# A nanobody against the loops of serine acetyltransferase

An isoleucine lies among the mostly small and polar residues of a patch of loops on serine acetyltransferase from Eubacteriales. Our starting nanobody gathers parts of CDR1 and CDR2 around this greasy side chain, while CDR3 and the framework reach neighboring loops.

The target: MEKNMIKSKKDLKEYIDADNGWMKTSGFKAKLIERLANYPTYELKKFTIYLRKQEYYINTANGSKIKGLLGLYYERKKNRLGMRLGIEIGPNCFGKGLTISHGGSIIVNSSVKAGEYCMLHGANCLGNNGSTNDAPILGNNVDVGIGAVIIGGVTVADNVKIGANAVVNRSITEEGSVYVGIPARKVDKSK

The starting nanobody: QVQLQESGGGLVQAGGSLRLSCAASGYTDSIDRMGWYRQAPGKEREFVAAITRKGYSNYADSVKGRFTISRDNAKNTVYLQMNSLKPEDTAVYYCAALPKGGSEYDYWGQGTQVTVSS

Every structure and every change in binding here comes from computation, and none is measured in the lab. Residues are numbered sequentially along each chain, not by an antibody scheme. Swaps are always in the binder, and each design is made from and compared with the template, our best design so far.

## Side chains of CDR3 and CDR2

The binder's Y105, in CDR3, only grazes the target's D134. Does Y105->R reduce affinity for the target? Yes, predicted affinity falls sharply. The variant has no reliable pose, so there are no new contacts to read. Arginine beside aspartate looks attractive, but opposite charges help only if the geometry lets them meet.

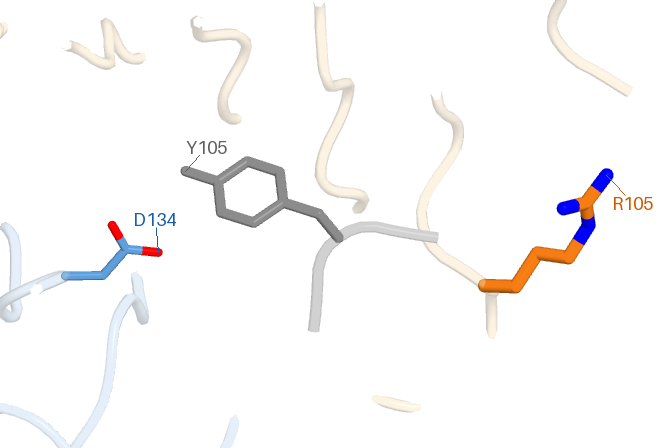
Y105->R is laid onto the template's pose near D134, with the old side chain gray, the new one orange and target residues blue. Here and below, any dashes link polar atoms that lie close in one sampled model; the text counts only contacts that most of the models share.

In CDR2, Y56 rests against the target's I137. If Y56->S goes into the binder, is the complex more or less stable? Much less stable, by prediction, with no dependable pose. Serine is probably too small and polar to cover an isoleucine.

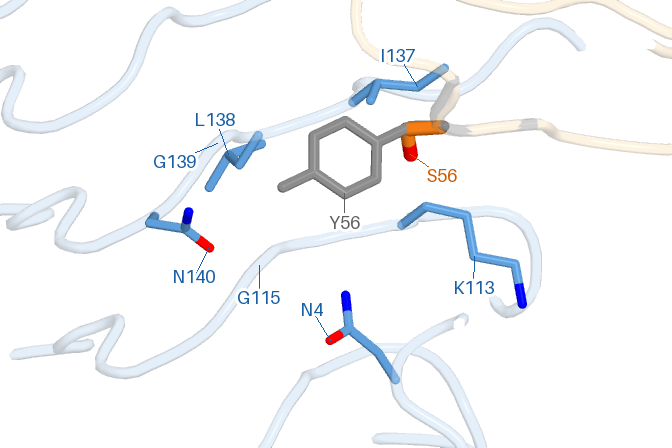
Y56->S is laid onto the template's pose near the target's K113, G115 and I137.

L98, in CDR3, brushes the target's G153 and S171. Does binding survive L98->F intact? No, modelled binding weakens greatly, and the binder's placement becomes uncertain. A rigid ring may be too bulky for this spot.

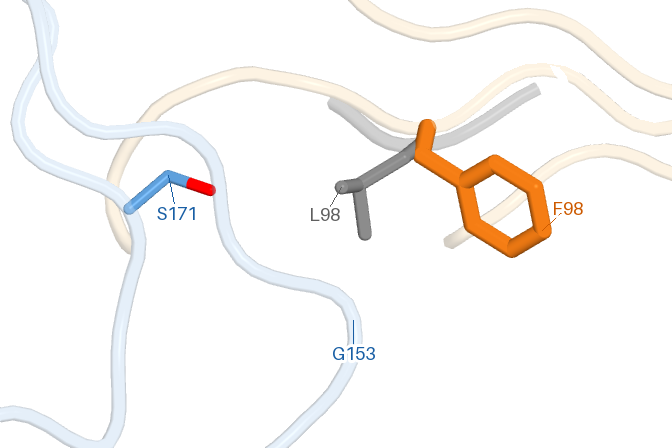
L98->F is laid onto the template's pose beside the target's G153 and S171.

Return to Y105 and its faint touch on the target's D134. Would Y105->A improve our hit? No, it is a large predicted setback, with no convincing pose. So light a contact does not explain the loss; perhaps the ring supports CDR3 itself.

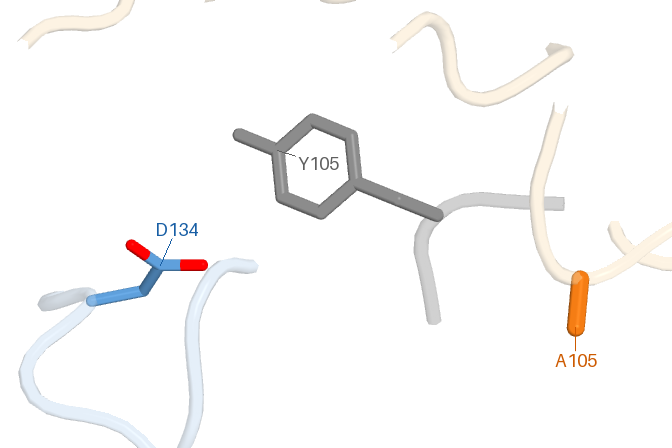
Y105->A is laid onto the template's pose near the target's D134.

## Backbone bonds and charged contacts

G102, in CDR3, uses its backbone to hydrogen bond with the target's S171. Does G102->S reduce affinity? Yes, computed affinity drops steeply, and no clear pose emerges. Glycine allows backbone angles that other residues resist, and this loop may need them.

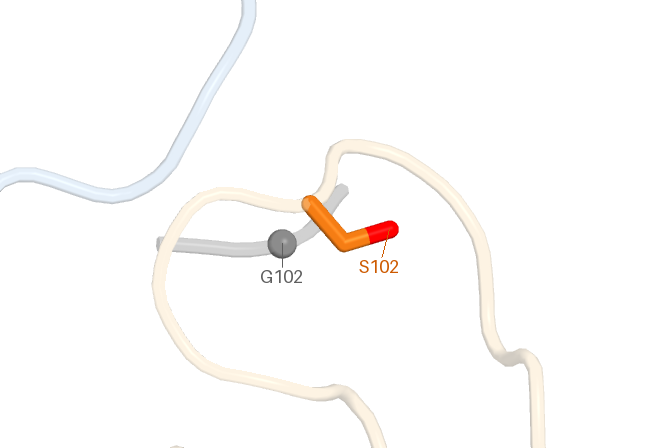
G102->S is shown with no target residue close enough to be drawn.

K54, in CDR2, forms salt bridges with the target's D158 and E175. With K54->E, is the complex more or less stable? We predict a far less stable one, lacking a settled pose. The likely cause is repulsion, since a negative charge now replaces the partner of both acids.

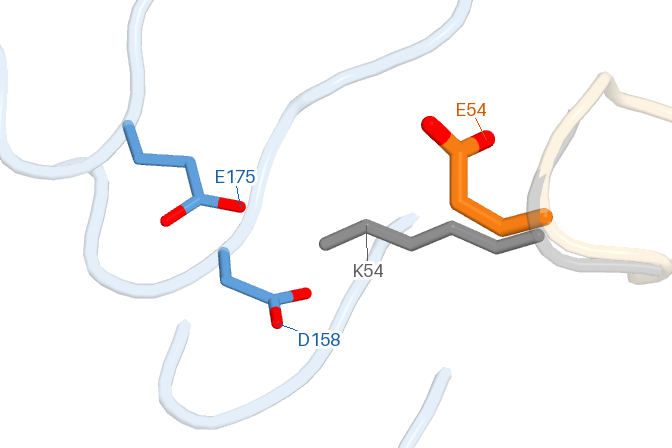
K54->E is shown with the target's D158 and E175.

Y105 still sits at the fringe of the target's D134. Does binding survive Y105->E? No, it is predicted to weaken badly, and the pose is unresolved. Like charges could contribute, but arginine and alanine also fare poorly, which points to the missing ring.

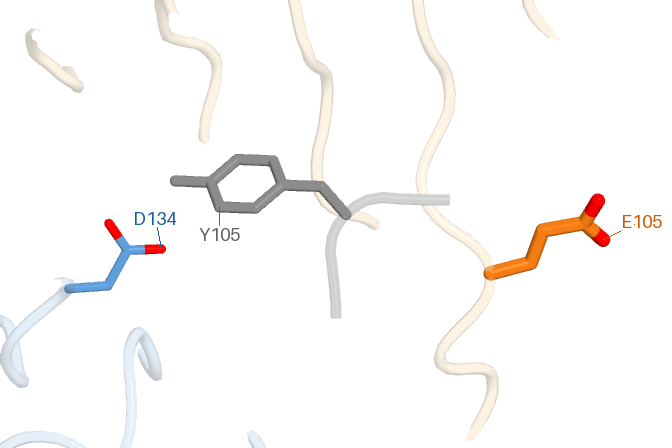
Y105->E is laid onto the template's pose near the target's D134.

R33, in CDR1, lies against the target's I137 and G153 and hydrogen bonds to T155 and the backbone of G153 and V154. S103, in CDR3, leans on the target's R170. Would R33->F/S103->L make a better hit? No, the prediction is a major setback, without a trustworthy pose. Phenylalanine cannot supply arginine's hydrogen bonds, a plausible cause, though we cannot separate the two swaps.

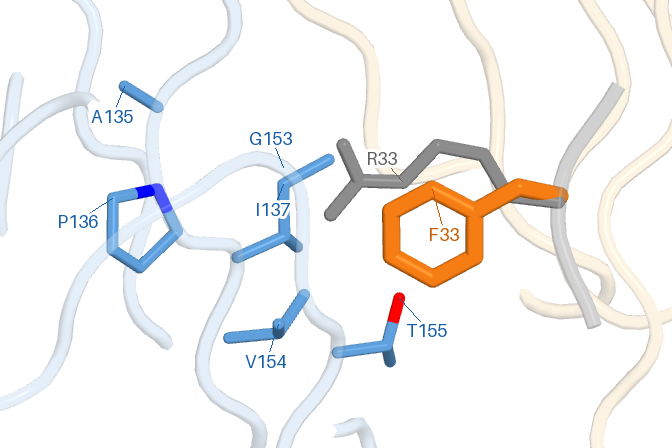
R33->F is laid onto the template's pose near the target's I137, G153, V154 and T155.

## The loops around the target's I137 and T155

Consider Y56 again, lying on the target's I137. Does Y56->D reduce affinity? Yes, expected affinity is much lower, and the binder finds no definite pose. A short, charged side chain is presumably a poor cover for a hydrophobic one.

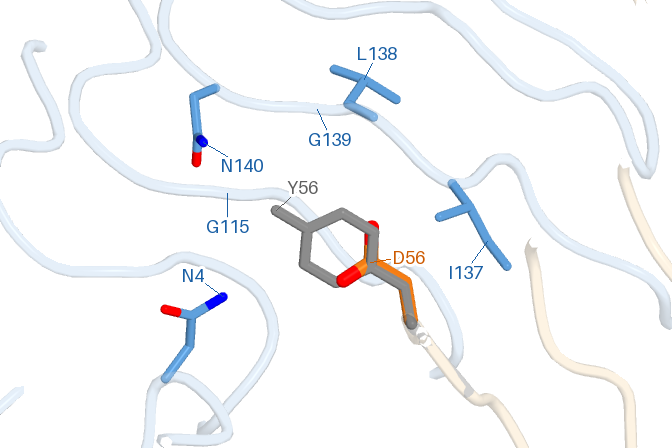
Y56->D is laid onto the template's pose near the target's G115, I137 and N140.

D32, in CDR1, touches the target's T155 and hydrogen bonds to it and S171, while P99, in CDR3, has no lasting target contact. If D32->Y/P99->A goes in, is the complex more or less stable? More stable, by prediction, and this design becomes the template.

Y32 spreads across the target's T155, S171 and T173, and A99 still makes no steady contact. In the framework, Y37 now packs against the target's D134, and F47 forms a backbone hydrogen bond with T132. The binder's Y56 shifts from I137 to G115, its N58 stops packing on S111, and its G102 gives up a hydrogen bond to S171. The broad tyrosine ring may explain the gain, but removing proline could also relax CDR3, and neither swap is tested alone.

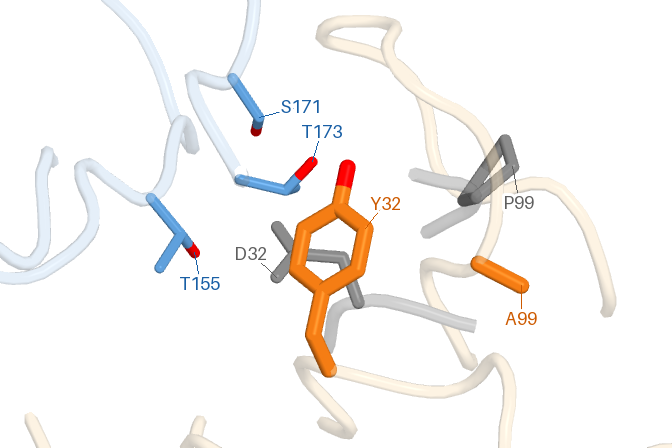
D32->Y/P99->A is shown with the target's T155, S171 and T173.

In this template, Y56 lies against the target's K113 and G115 and hydrogen bonds to N140. Does binding survive Y56->L intact? Yes, and it is predicted to improve, so the leucine joins the template. L56 keeps the contact with K113 and regains the one with I137. Taken with serine and aspartate, this suggests that nonpolar surface matters here more than a ring or hydroxyl.

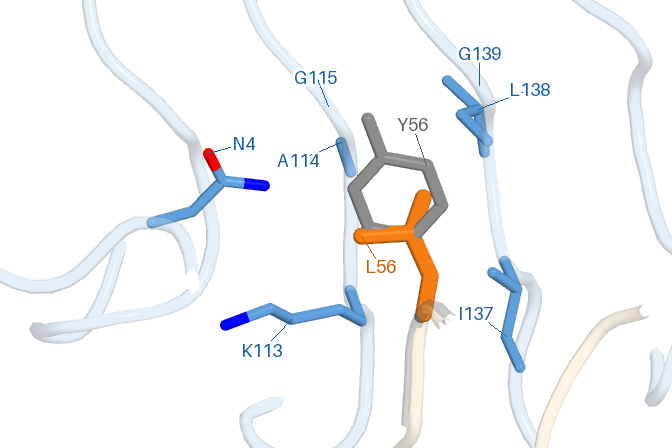
Y56->L is shown among the target's K113, G115 and I137.

## The margins of the interface

A50, in CDR2, just reaches the target's I137, and G101, in CDR3, skims R170 and S171. Would trading the template for A50->F/G101->W improve our hit? No, it is a severe computed setback, with no credible pose. Either ring might crowd the interface or distort its loop, and we cannot tell which.

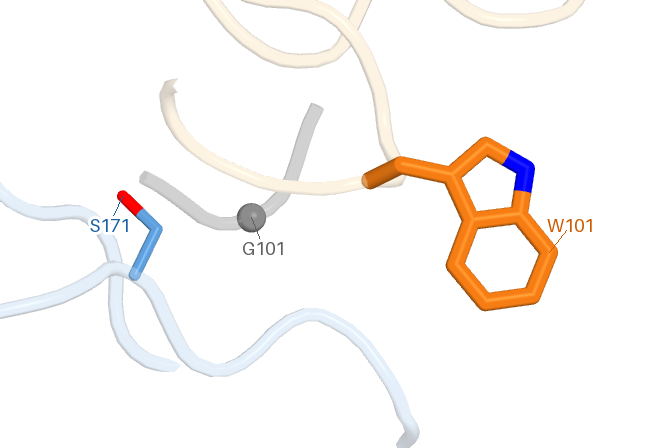
G101->W is laid onto the template's pose beside the target's S171.

Y105 by now hydrogen bonds to the target's D134. Does Y105->W reduce affinity? Yes, predicted affinity decreases, though a pose is retained. W105 only grazes D134, and the binder's R33 loses its salt bridge to D134 and its packing on G153. A new hydrogen bond from the binder's G101 backbone to the target's T173 does not make up for it. The loss is milder than with the earlier swaps here, albeit on a different template, so a ring seems useful and tyrosine's fits best.

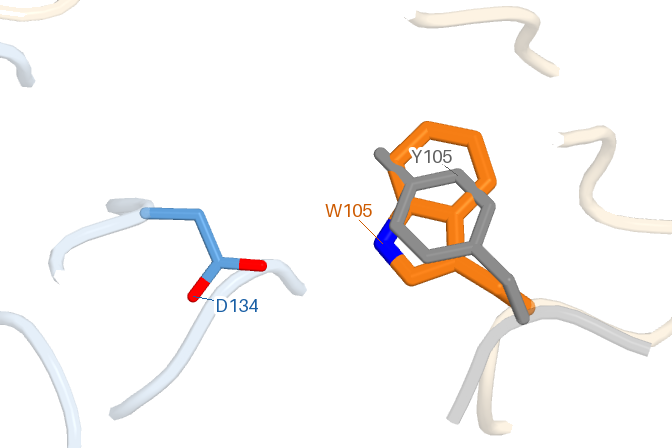
Y105->W is shown with the target's D134.

The template's R33 pairs with the target's D134, lies against I137 and G153, and hydrogen bonds to T155 and the backbone of A135, G153 and V154. A50 is still at the edge of I137. With R33->K/A50->L, is the complex more or less stable? Far less stable in the prediction, with no reliable pose. Lysine keeps the charge but lacks arginine's flat fan of hydrogen bond donors. Crowding by leucine could equally be responsible.

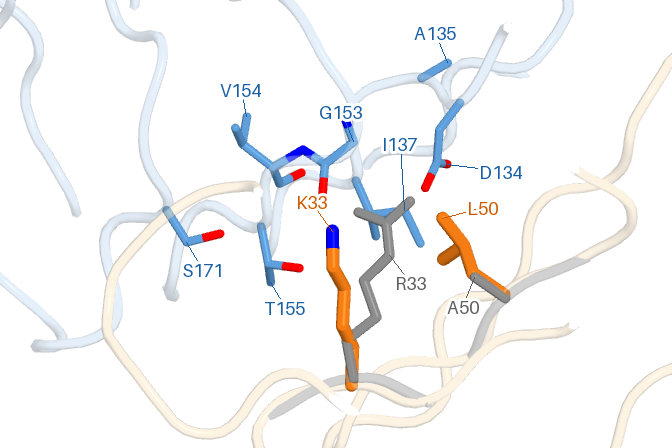
R33->K/A50->L is laid onto the template's pose near the target's D134, I137, G153 and T155.

S57, in CDR2, lightly touches the target's E2 and K113. Does binding survive S57->P? No, modelled binding weakens greatly. P57 does pack against E2, so the contacts offer little explanation. Proline may strain the backbone between the binder's L56 and N58.

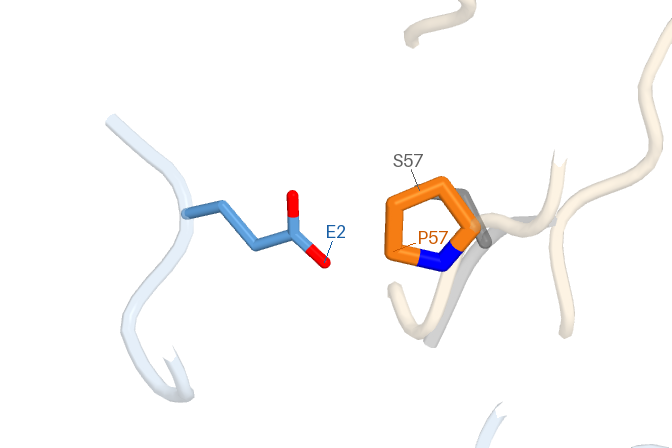
S57->P is shown with the target's E2.

## Side chains facing the target's I137 and G153

L56 sits on the target's K113 and I137. Would L56->N give us a better hit? No, it is a large predicted step back, leaving the pose in doubt. Asparagine is close to leucine in size but polar, which strengthens the case that this position needs hydrophobic surface.

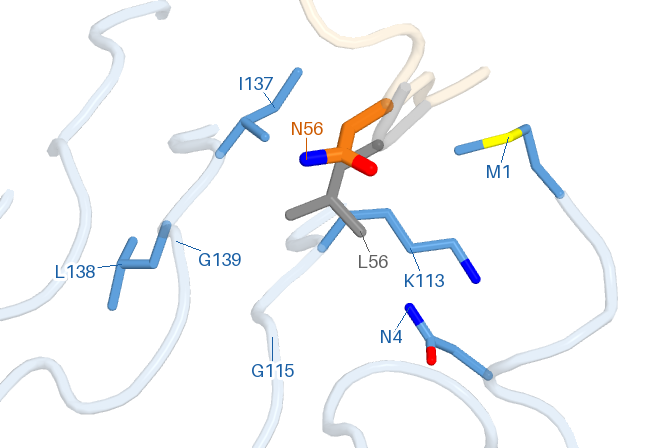
L56->N is laid onto the template's pose near the target's K113, G115 and I137.

L98 makes only glancing contact with the target's G153, T155 and S171. Does L98->Q reduce affinity? No, predicted affinity rises greatly, and the swap is kept. Q98 hydrogen bonds to T155 and the backbone of G153. The binder's R33 gives up its own bond to that backbone, and its L56 adds contact with the target's G115. A slender, flexible amide probably satisfies polar groups that neither leucine nor phenylalanine can.

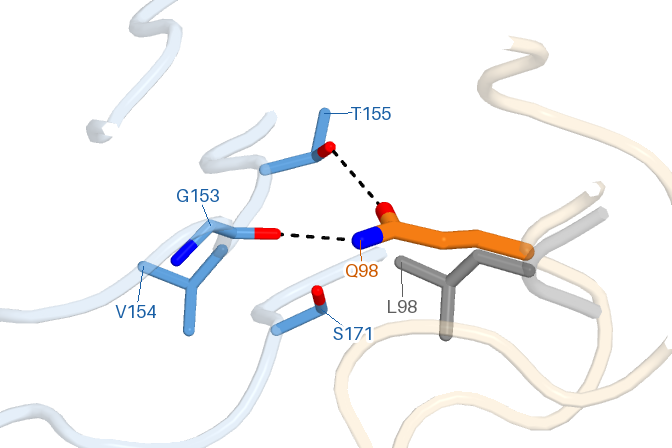
L98->Q is shown with the target's G153, V154, T155 and S171.

## What this target wants

The best design carries D32->Y/Y56->L/L98->Q/P99->A. It is predicted to bind far better than the start, with a confidently modelled interface.

Its sequence: QVQLQESGGGLVQAGGSLRLSCAASGYTDSIYRMGWYRQAPGKEREFVAAITRKGLSNYADSVKGRFTISRDNAKNTVYLQMNSLKPEDTAVYYCAAQAKGGSEYDYWGQGTQVTVSS

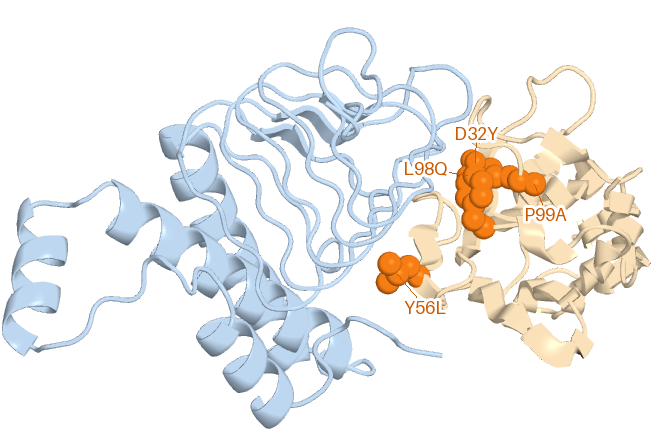
The final complex has the target in pale blue, the binder in pale orange and the changed side chains as orange spheres.

The predictions favor nonpolar cover for the target's I137, with leucine at binder position 56 alongside T52 and N58. The target's G153 to T155 stretch calls for hydrogen bonds, supplied by the binder's Q98 and R33. Tyrosine at binder position 32 covers the target's T155, S171 and T173, though its benefit is seen only together with A99.

The target's acids need partners too. The binder's K54 meets D158 and E175, while its R33, Y37 and Y105 gather around D134. The framework extends the interface, with F47 along the target's T132 to D134, and D61 and K64 at S110.

In the binder, the predictions argue against small polar residues at 56, a negative charge at 54, phenylalanine at 98, proline at 57, serine at 102, and giving up the tyrosine at 105. Replacing R33 or enlarging A50, G101 or S103 also looks risky, although those swaps are tested only in pairs.